A phenylalanine sits midway along one helix of the target, a putative acetyltransferase A auxiliary subunit from Pentapetalae. Leucines and methionines lie nearby, surrounded by a largely acidic rim.

Target sequence: MDEQKETEDVEELTKAIAFKPELQMLHLRAAFYESMSDYDLALRDCEAALCLDPNHKETLELYNRTLKESAEFYT

The starting design was a 70-residue minibinder: QSASRARRELRRLRRIKELVLRLLREAREAAAPGERGEASRPLIRALERLKRLVQRRIARAEERERRRRR

Predicted starting complex, target first:
Amino acid sequence: MDEQKETEDVEELTKAIAFKPELQMLHLRAAFYESMSDYDLALRDCEAALCLDPNHKETLELYNRTLKESAEFYT
Amino acid sequence: QSASRARRELRRLRRIKELVLRLLREAREAAAPGERGEASRPLIRALERLKRLVQRRIARAEERERRRRR
């Protein structure tokens, strides 16, 4: 399993975000974190993206989906 | 149930791929011509790596789906 390689690929996106944070980049990293089941990191990036545009529909959908997936842990 | 989860995973991954491709196009356009380009090169590299990552995950998910169906 090459999860460490996937984490490294996401870290390259982190370098781009540090240089020029944009809504779509934060949303993309959140989507990758969600797909990796890294829900805390996904939620953090969704919140950052929503600070840039609180009405971004795709990010709101991702945020709510990730909350539900994260909460599944407690059932 | 299992098929539903697999469909959601593929939809998610395909959506991620579409976004990566869109951002890659935009980054390449911003890099040319006369380019503010040093900012764009690390981004282009990151997006190219992420494109390969998501393609690998899609391929794995499609293979799992093929085995499930026979």

Every structure and outcome here was computed, and no affinity was measured. Each step mutated the reference, meaning the best design so far, and was compared with it. At the outset, the binder's first helix lay against target H27, L28, A31 and F32, while its second reached from target E6 to M25 and also met F32.

The short version for E26T: likely worse binding. Binder E26, on the first helix, had only grazed target Q24, and with threonine the binder could not be placed reliably. So faint a contact does not explain the loss, though β-branched threonine generally suits a helix less well than glutamate.

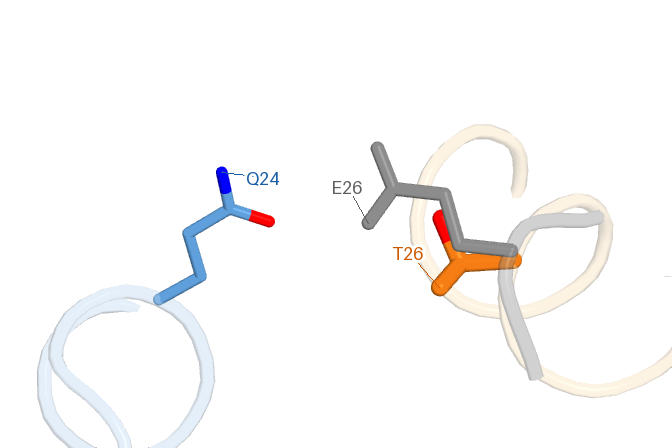
E26T beside target Q24, with the old side chain in gray, the new one in orange and target residues in blue. Only one of the repeated predictions is pictured each time, with dashes for its possible hydrogen bonds; a bond that most other predictions lack is treated as absent in the text.

The A39K change seemed to hurt predicted binding. Neither alanine nor lysine made a lasting target contact from this spot on the second helix. Elsewhere, binder V20 left target F32 and binder L50 left target V10, which suggests an indirect effect on how the helices sat.

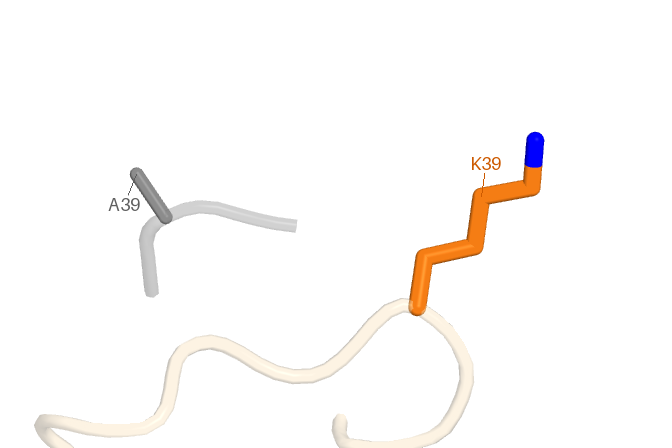
A39K, with the old binder laid onto the new pose and no target residue close enough to draw.

When A46S was introduced into the reference, predicted binding weakened. Binder A46, on the second helix, had rested against target E12, which serine hardly reached. Binder V20, R49 and L50 also lost packing. A small polar group probably had little to offer where a nonpolar one had met the carbon stem of the glutamate.

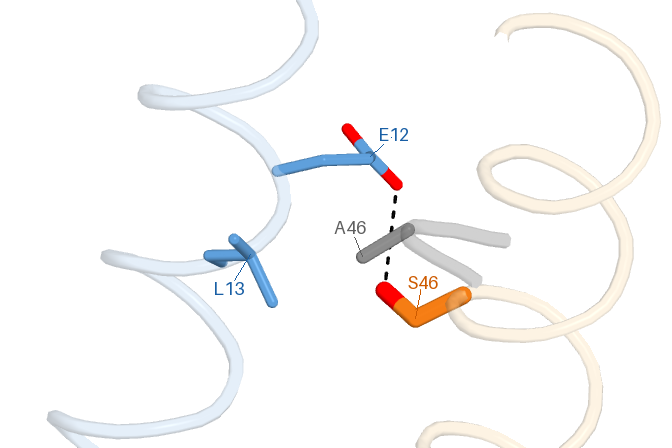
A46S with target E12 and L13.

For I16T, the short version was likely worse binding. Binder I16 had nestled against target A31 and F32 from the first helix, and the variant had no dependable pose. Threonine keeps the branching of isoleucine but is smaller and more polar, presumably a poorer cover for this hydrophobic patch.

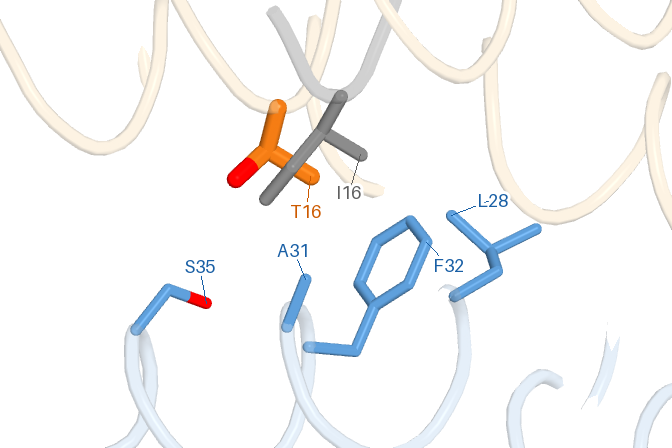
I16T with target L28, A31, F32 and S35.

The L19K+R60Q change also seemed to hurt in the prediction. On the first helix, binder L19 had touched target H27 and L28, whereas lysine kept only L28. On the second, binder R60 had brushed target E6, and glutamine held no contact. Poorer packing or the loss of a positive charge near the acidic rim could each be responsible.

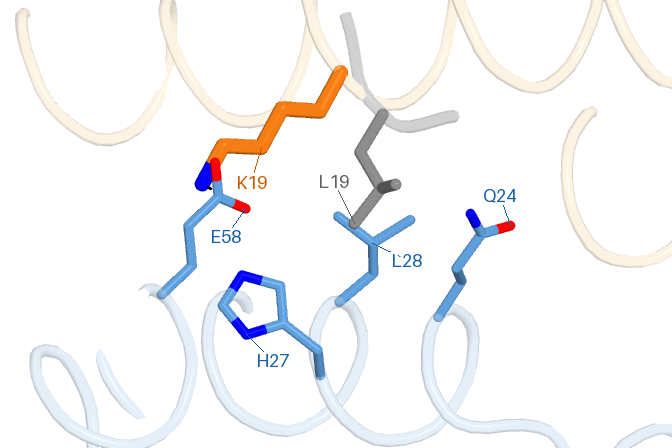
L19K with target Q24, H27, L28 and E58.

With R12K+R57Y in the reference, modelled binding was greatly weakened. Binder R12, on the first helix, had formed salt bridges with target E34 and E69. Binder R57, on the second, had hydrogen-bonded to target S35, including its backbone. No convincing pose remained to show which replacement did the damage.

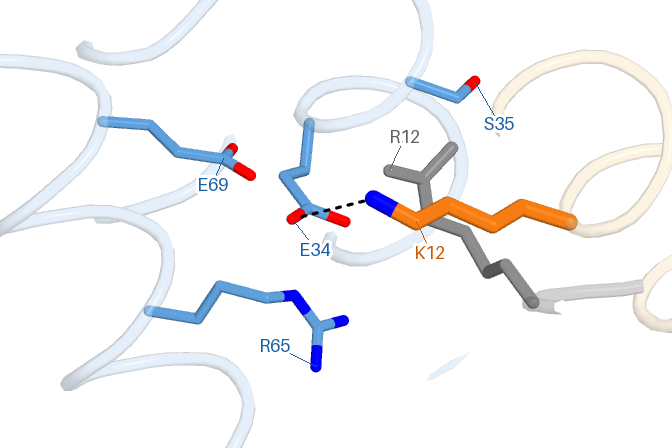
R12K with target E34, S35, R65 and E69.

The short version for A39E+R49M: likely worse binding, with an uncertain pose. Binder A39 had no regular partner, but R49, further along the second helix, had lain against target D9 and E12 and formed a salt bridge with D9. Together the mutations made the binder less positive toward an acidic target, a plausible cost that cannot be divided between them.

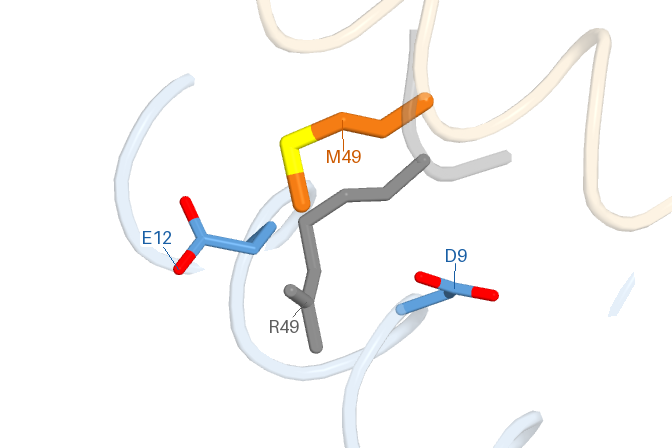
R49M with target D9 and E12.

The R12A change seemed to help predicted binding. Despite its salt bridges to target E34 and E69, binder R12 had also sat near the like charge of target R65. Alanine gave up all of this and tucked against target S35. Binder L13 reached S35 too, and binder R8 paired with target E72, although V20, L23 and A46 lost some packing. Removing bulk and repulsion may have let this end of the first helix settle closer. The R12A design became the reference.

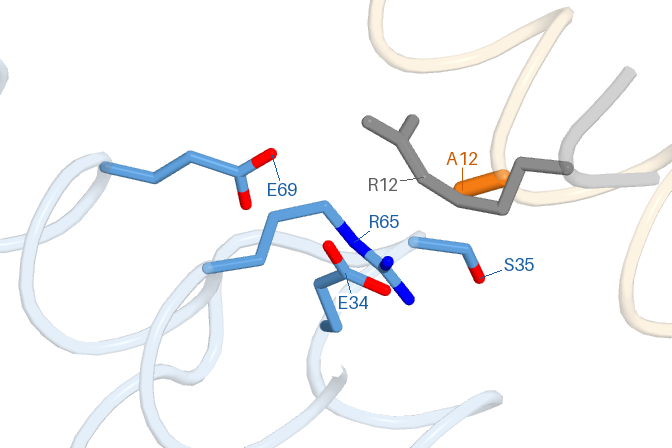
R12A with target E34, S35, R65 and E69.

Introducing L50E weakened predicted binding severely. Binder L50, on the second helix, had lain against target L13 and F32, and the variant could not be positioned with confidence. Burying a carboxylate between hydrophobic side chains is costly, and nearby target D9 probably added repulsion.

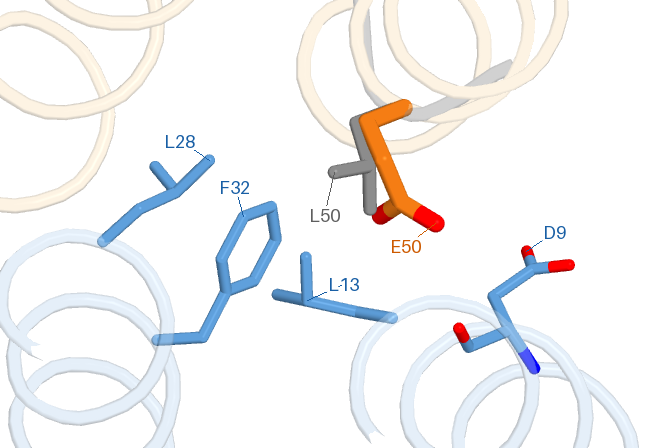
L50E laid onto the earlier design's pose, with target D9, L13, L28 and F32.

In short, L43I+L47W likely bound far worse. On the second helix, binder L43 had packed against target M25, while L47 had only skimmed target M25 and L28. The variant lacked a trustworthy pose. Tryptophan may have been too large for the space, but the branched isoleucine could have contributed as well.

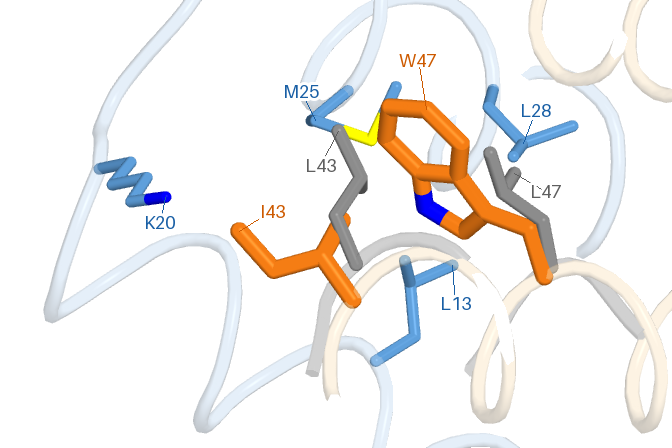
L47W and L43I laid onto the earlier design's pose, with target L13, K20, M25 and L28.

The R49Q change seemed to do essentially nothing to predicted binding. In this reference, binder R49 made only glancing contact with target E12, so glutamine, which made none, had little to give up. Binder L43 slipped off target M25 and binder R57 lost a hydrogen bond to target S35, at no clear cost. The reference kept its arginine.

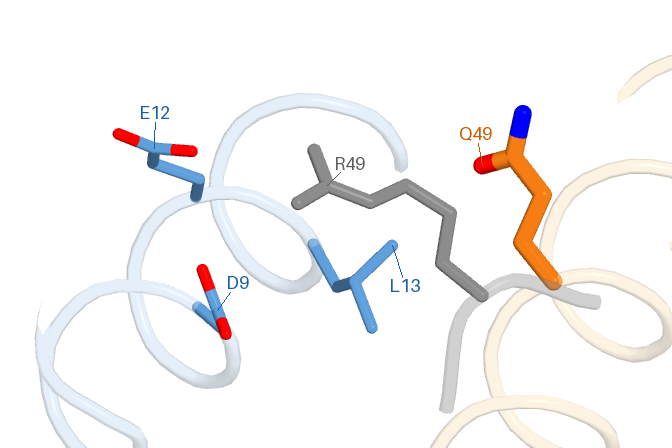
R49Q with target D9, E12 and L13.

When A12Y was introduced, modelled binding fell sharply. Binder A12 had fitted against target S35, and tyrosine left no reliable pose. The flexible arginine originally here had been tolerated and alanine had done better, so a large, rigid ring probably kept the first helix from approaching.

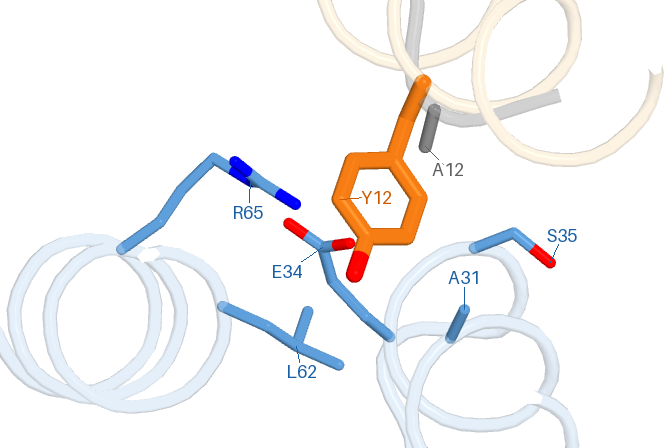
A12Y laid onto the earlier design's pose, with target A31, E34, S35, L62 and R65.

The short version for A46L: likely better binding. Binder A46 no longer had a steady partner in this reference, and leucine reached across to target E12. Binder L23 regained target L28 as binder V20 let go of it. Given the earlier result with serine, this position appeared to favor nonpolar bulk, which can pack along a glutamate's stem. A46L joined R12A in the reference.

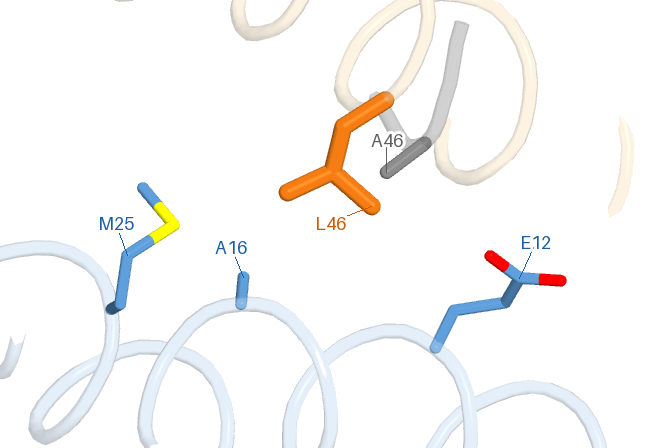
A46L with target E12, A16 and M25.

The L47D change seemed to hurt predicted binding badly. Binder L47 had merely brushed target L28, and aspartate merely brushed target M25, while binder R57 lost a salt bridge to target E6. These contacts hardly account for so large a drop. Leucine may have supported the binder's own core, and aspartate is both a poor helix former and a poor neighbor for hydrophobic groups.

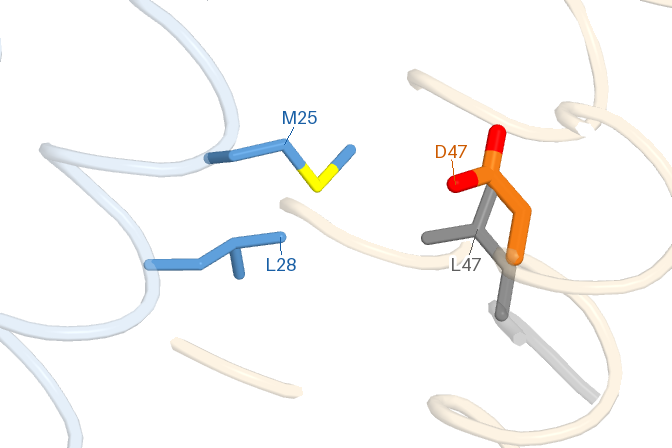
L47D with target M25 and L28.

When L43R+R57M entered the reference, predicted binding improved. Binder position 43 exchanged packing against target M25 for a salt bridge with E22, in a target loop. Binder R57 had formed salt bridges with target E6 and D9 and a hydrogen bond with S35; methionine instead settled against target F32 and M36. Binder L46 also reached target L13, and binder R49 paired with target D9. A charge at the rim and a flexible hydrophobe by the aromatic ring both make chemical sense, but neither was tested alone. Both were carried forward.

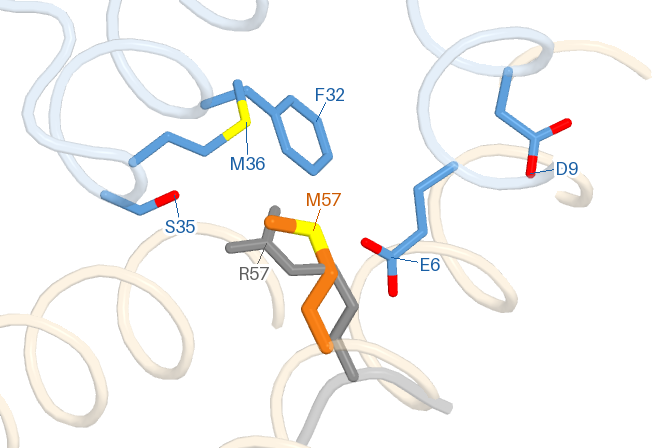
R57M with target E6, D9, F32, S35 and M36.

For R5H, the short version was likely no change. Binder R5, near the start of the first helix, had leaned on target F73, while histidine only grazed target S37. This peripheral contact apparently contributed little, and R5 stayed.

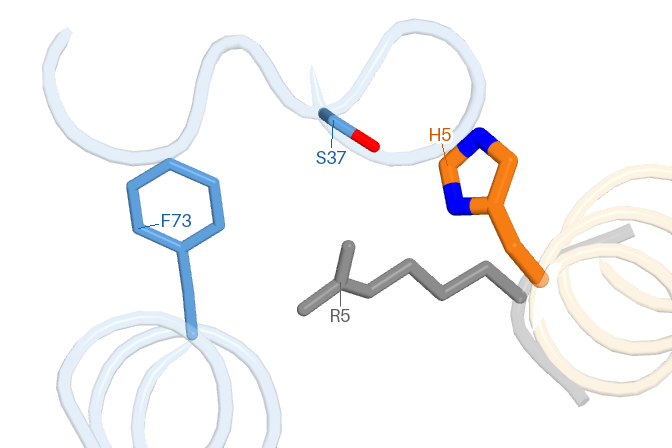
R5H with target S37 and F73.

The L13S change seemed to hurt in the model. Binder L13, on the first helix, had packed against target S35, which serine scarcely touched. Binder L23 lost target L28 and binder V54 lost target F32, though binder L50 gained target D9. The leucine's bulk may have helped seat both helices.

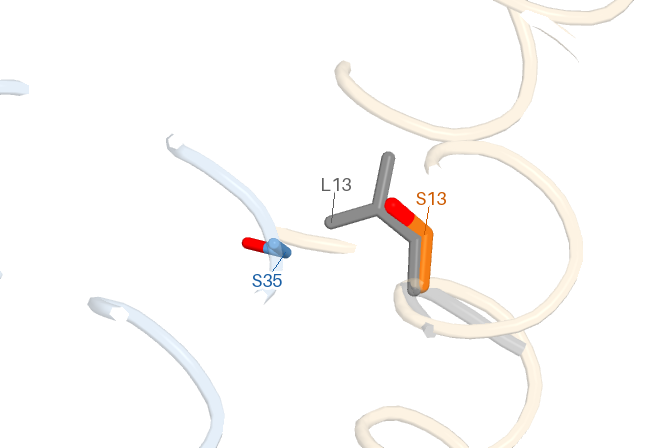
Binder L13S with target S35.

With E9R+I16T introduced, predicted binding weakened. On the first helix, binder position 9 stayed marginal, brushing target S35 before and both S35 and S37 afterward. Binder T16 kept the contacts of isoleucine with target A31 and F32 and added hydrogen bonds to the A31 backbone and to S35. Those bonds may not have repaid the cost of burying a hydroxyl. That would fit the earlier I16T result, although a share for E9R cannot be excluded.

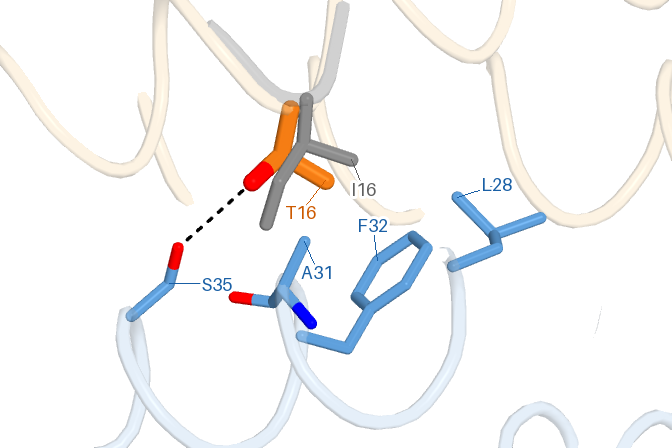
I16T with target L28, A31, F32 and S35.

The short version for L19I: likely worse binding. Binder L19 had rested on target L28. Isoleucine touched both L28 and H27, but binder L23, one turn along, lost its hold on L28. Branching close to the backbone may have disturbed that neighbor, so L19 stayed.

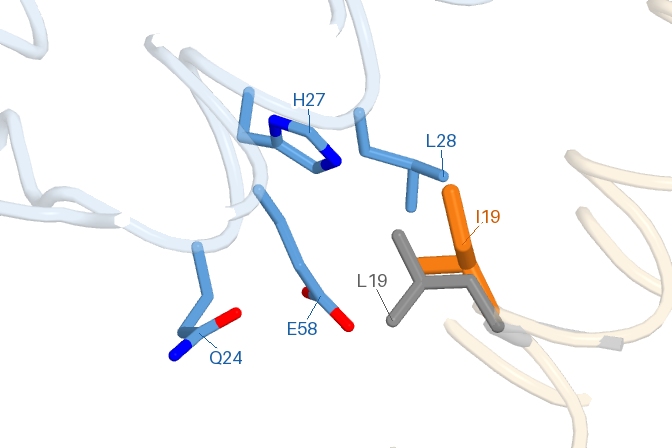
L19I with target Q24, H27, L28 and E58.

The best design carried R12A+L43R+A46L+R57M. It was predicted to bind far better than the starting design, and its modelled interface was confident.

Final sequence: QSASRARRELRALRRIKELVLRLLREAREAAAPGERGEASRPRIRLLERLKRLVQRMIARAEERERRRRR

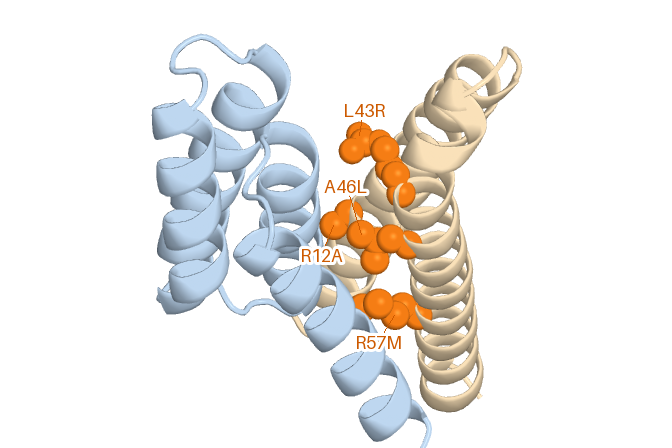
The whole final complex, with the target in pale blue, the binder in pale orange and side chains that differ from the start as orange spheres.

For this target, the predictions favor a hydrophobic center built around its F32, L28 and L13. On the binder's first helix, that means I16 against target A31 and F32, with L19, V20 and L23 against target L28. Beside target S35, they favor a small residue at binder position 12 and a leucine at 13. On the second helix, binder L46 covers target E12 and L13, while L50, L53, V54 and M57 gather around target F32. Binder position 47 is best left as leucine despite its slight contact.

At the rim, the favored design offers arginines to acidic residues: binder R43 to target E22, R49 and R56 to D9, R60 to E3 and E6, R15 to E34, and R22 to E58. The support for R43 and M57 applies only to the pair, and binder positions 5 and 49 each tolerated a substitution. The predictions disfavor acids at binder positions 47 and 50, a bulky ring at 12, small polar residues at 13, 16 and 46, and isoleucine at 19. They also discourage T26 and K39, a reminder that binder residues with little or no target contact can still matter.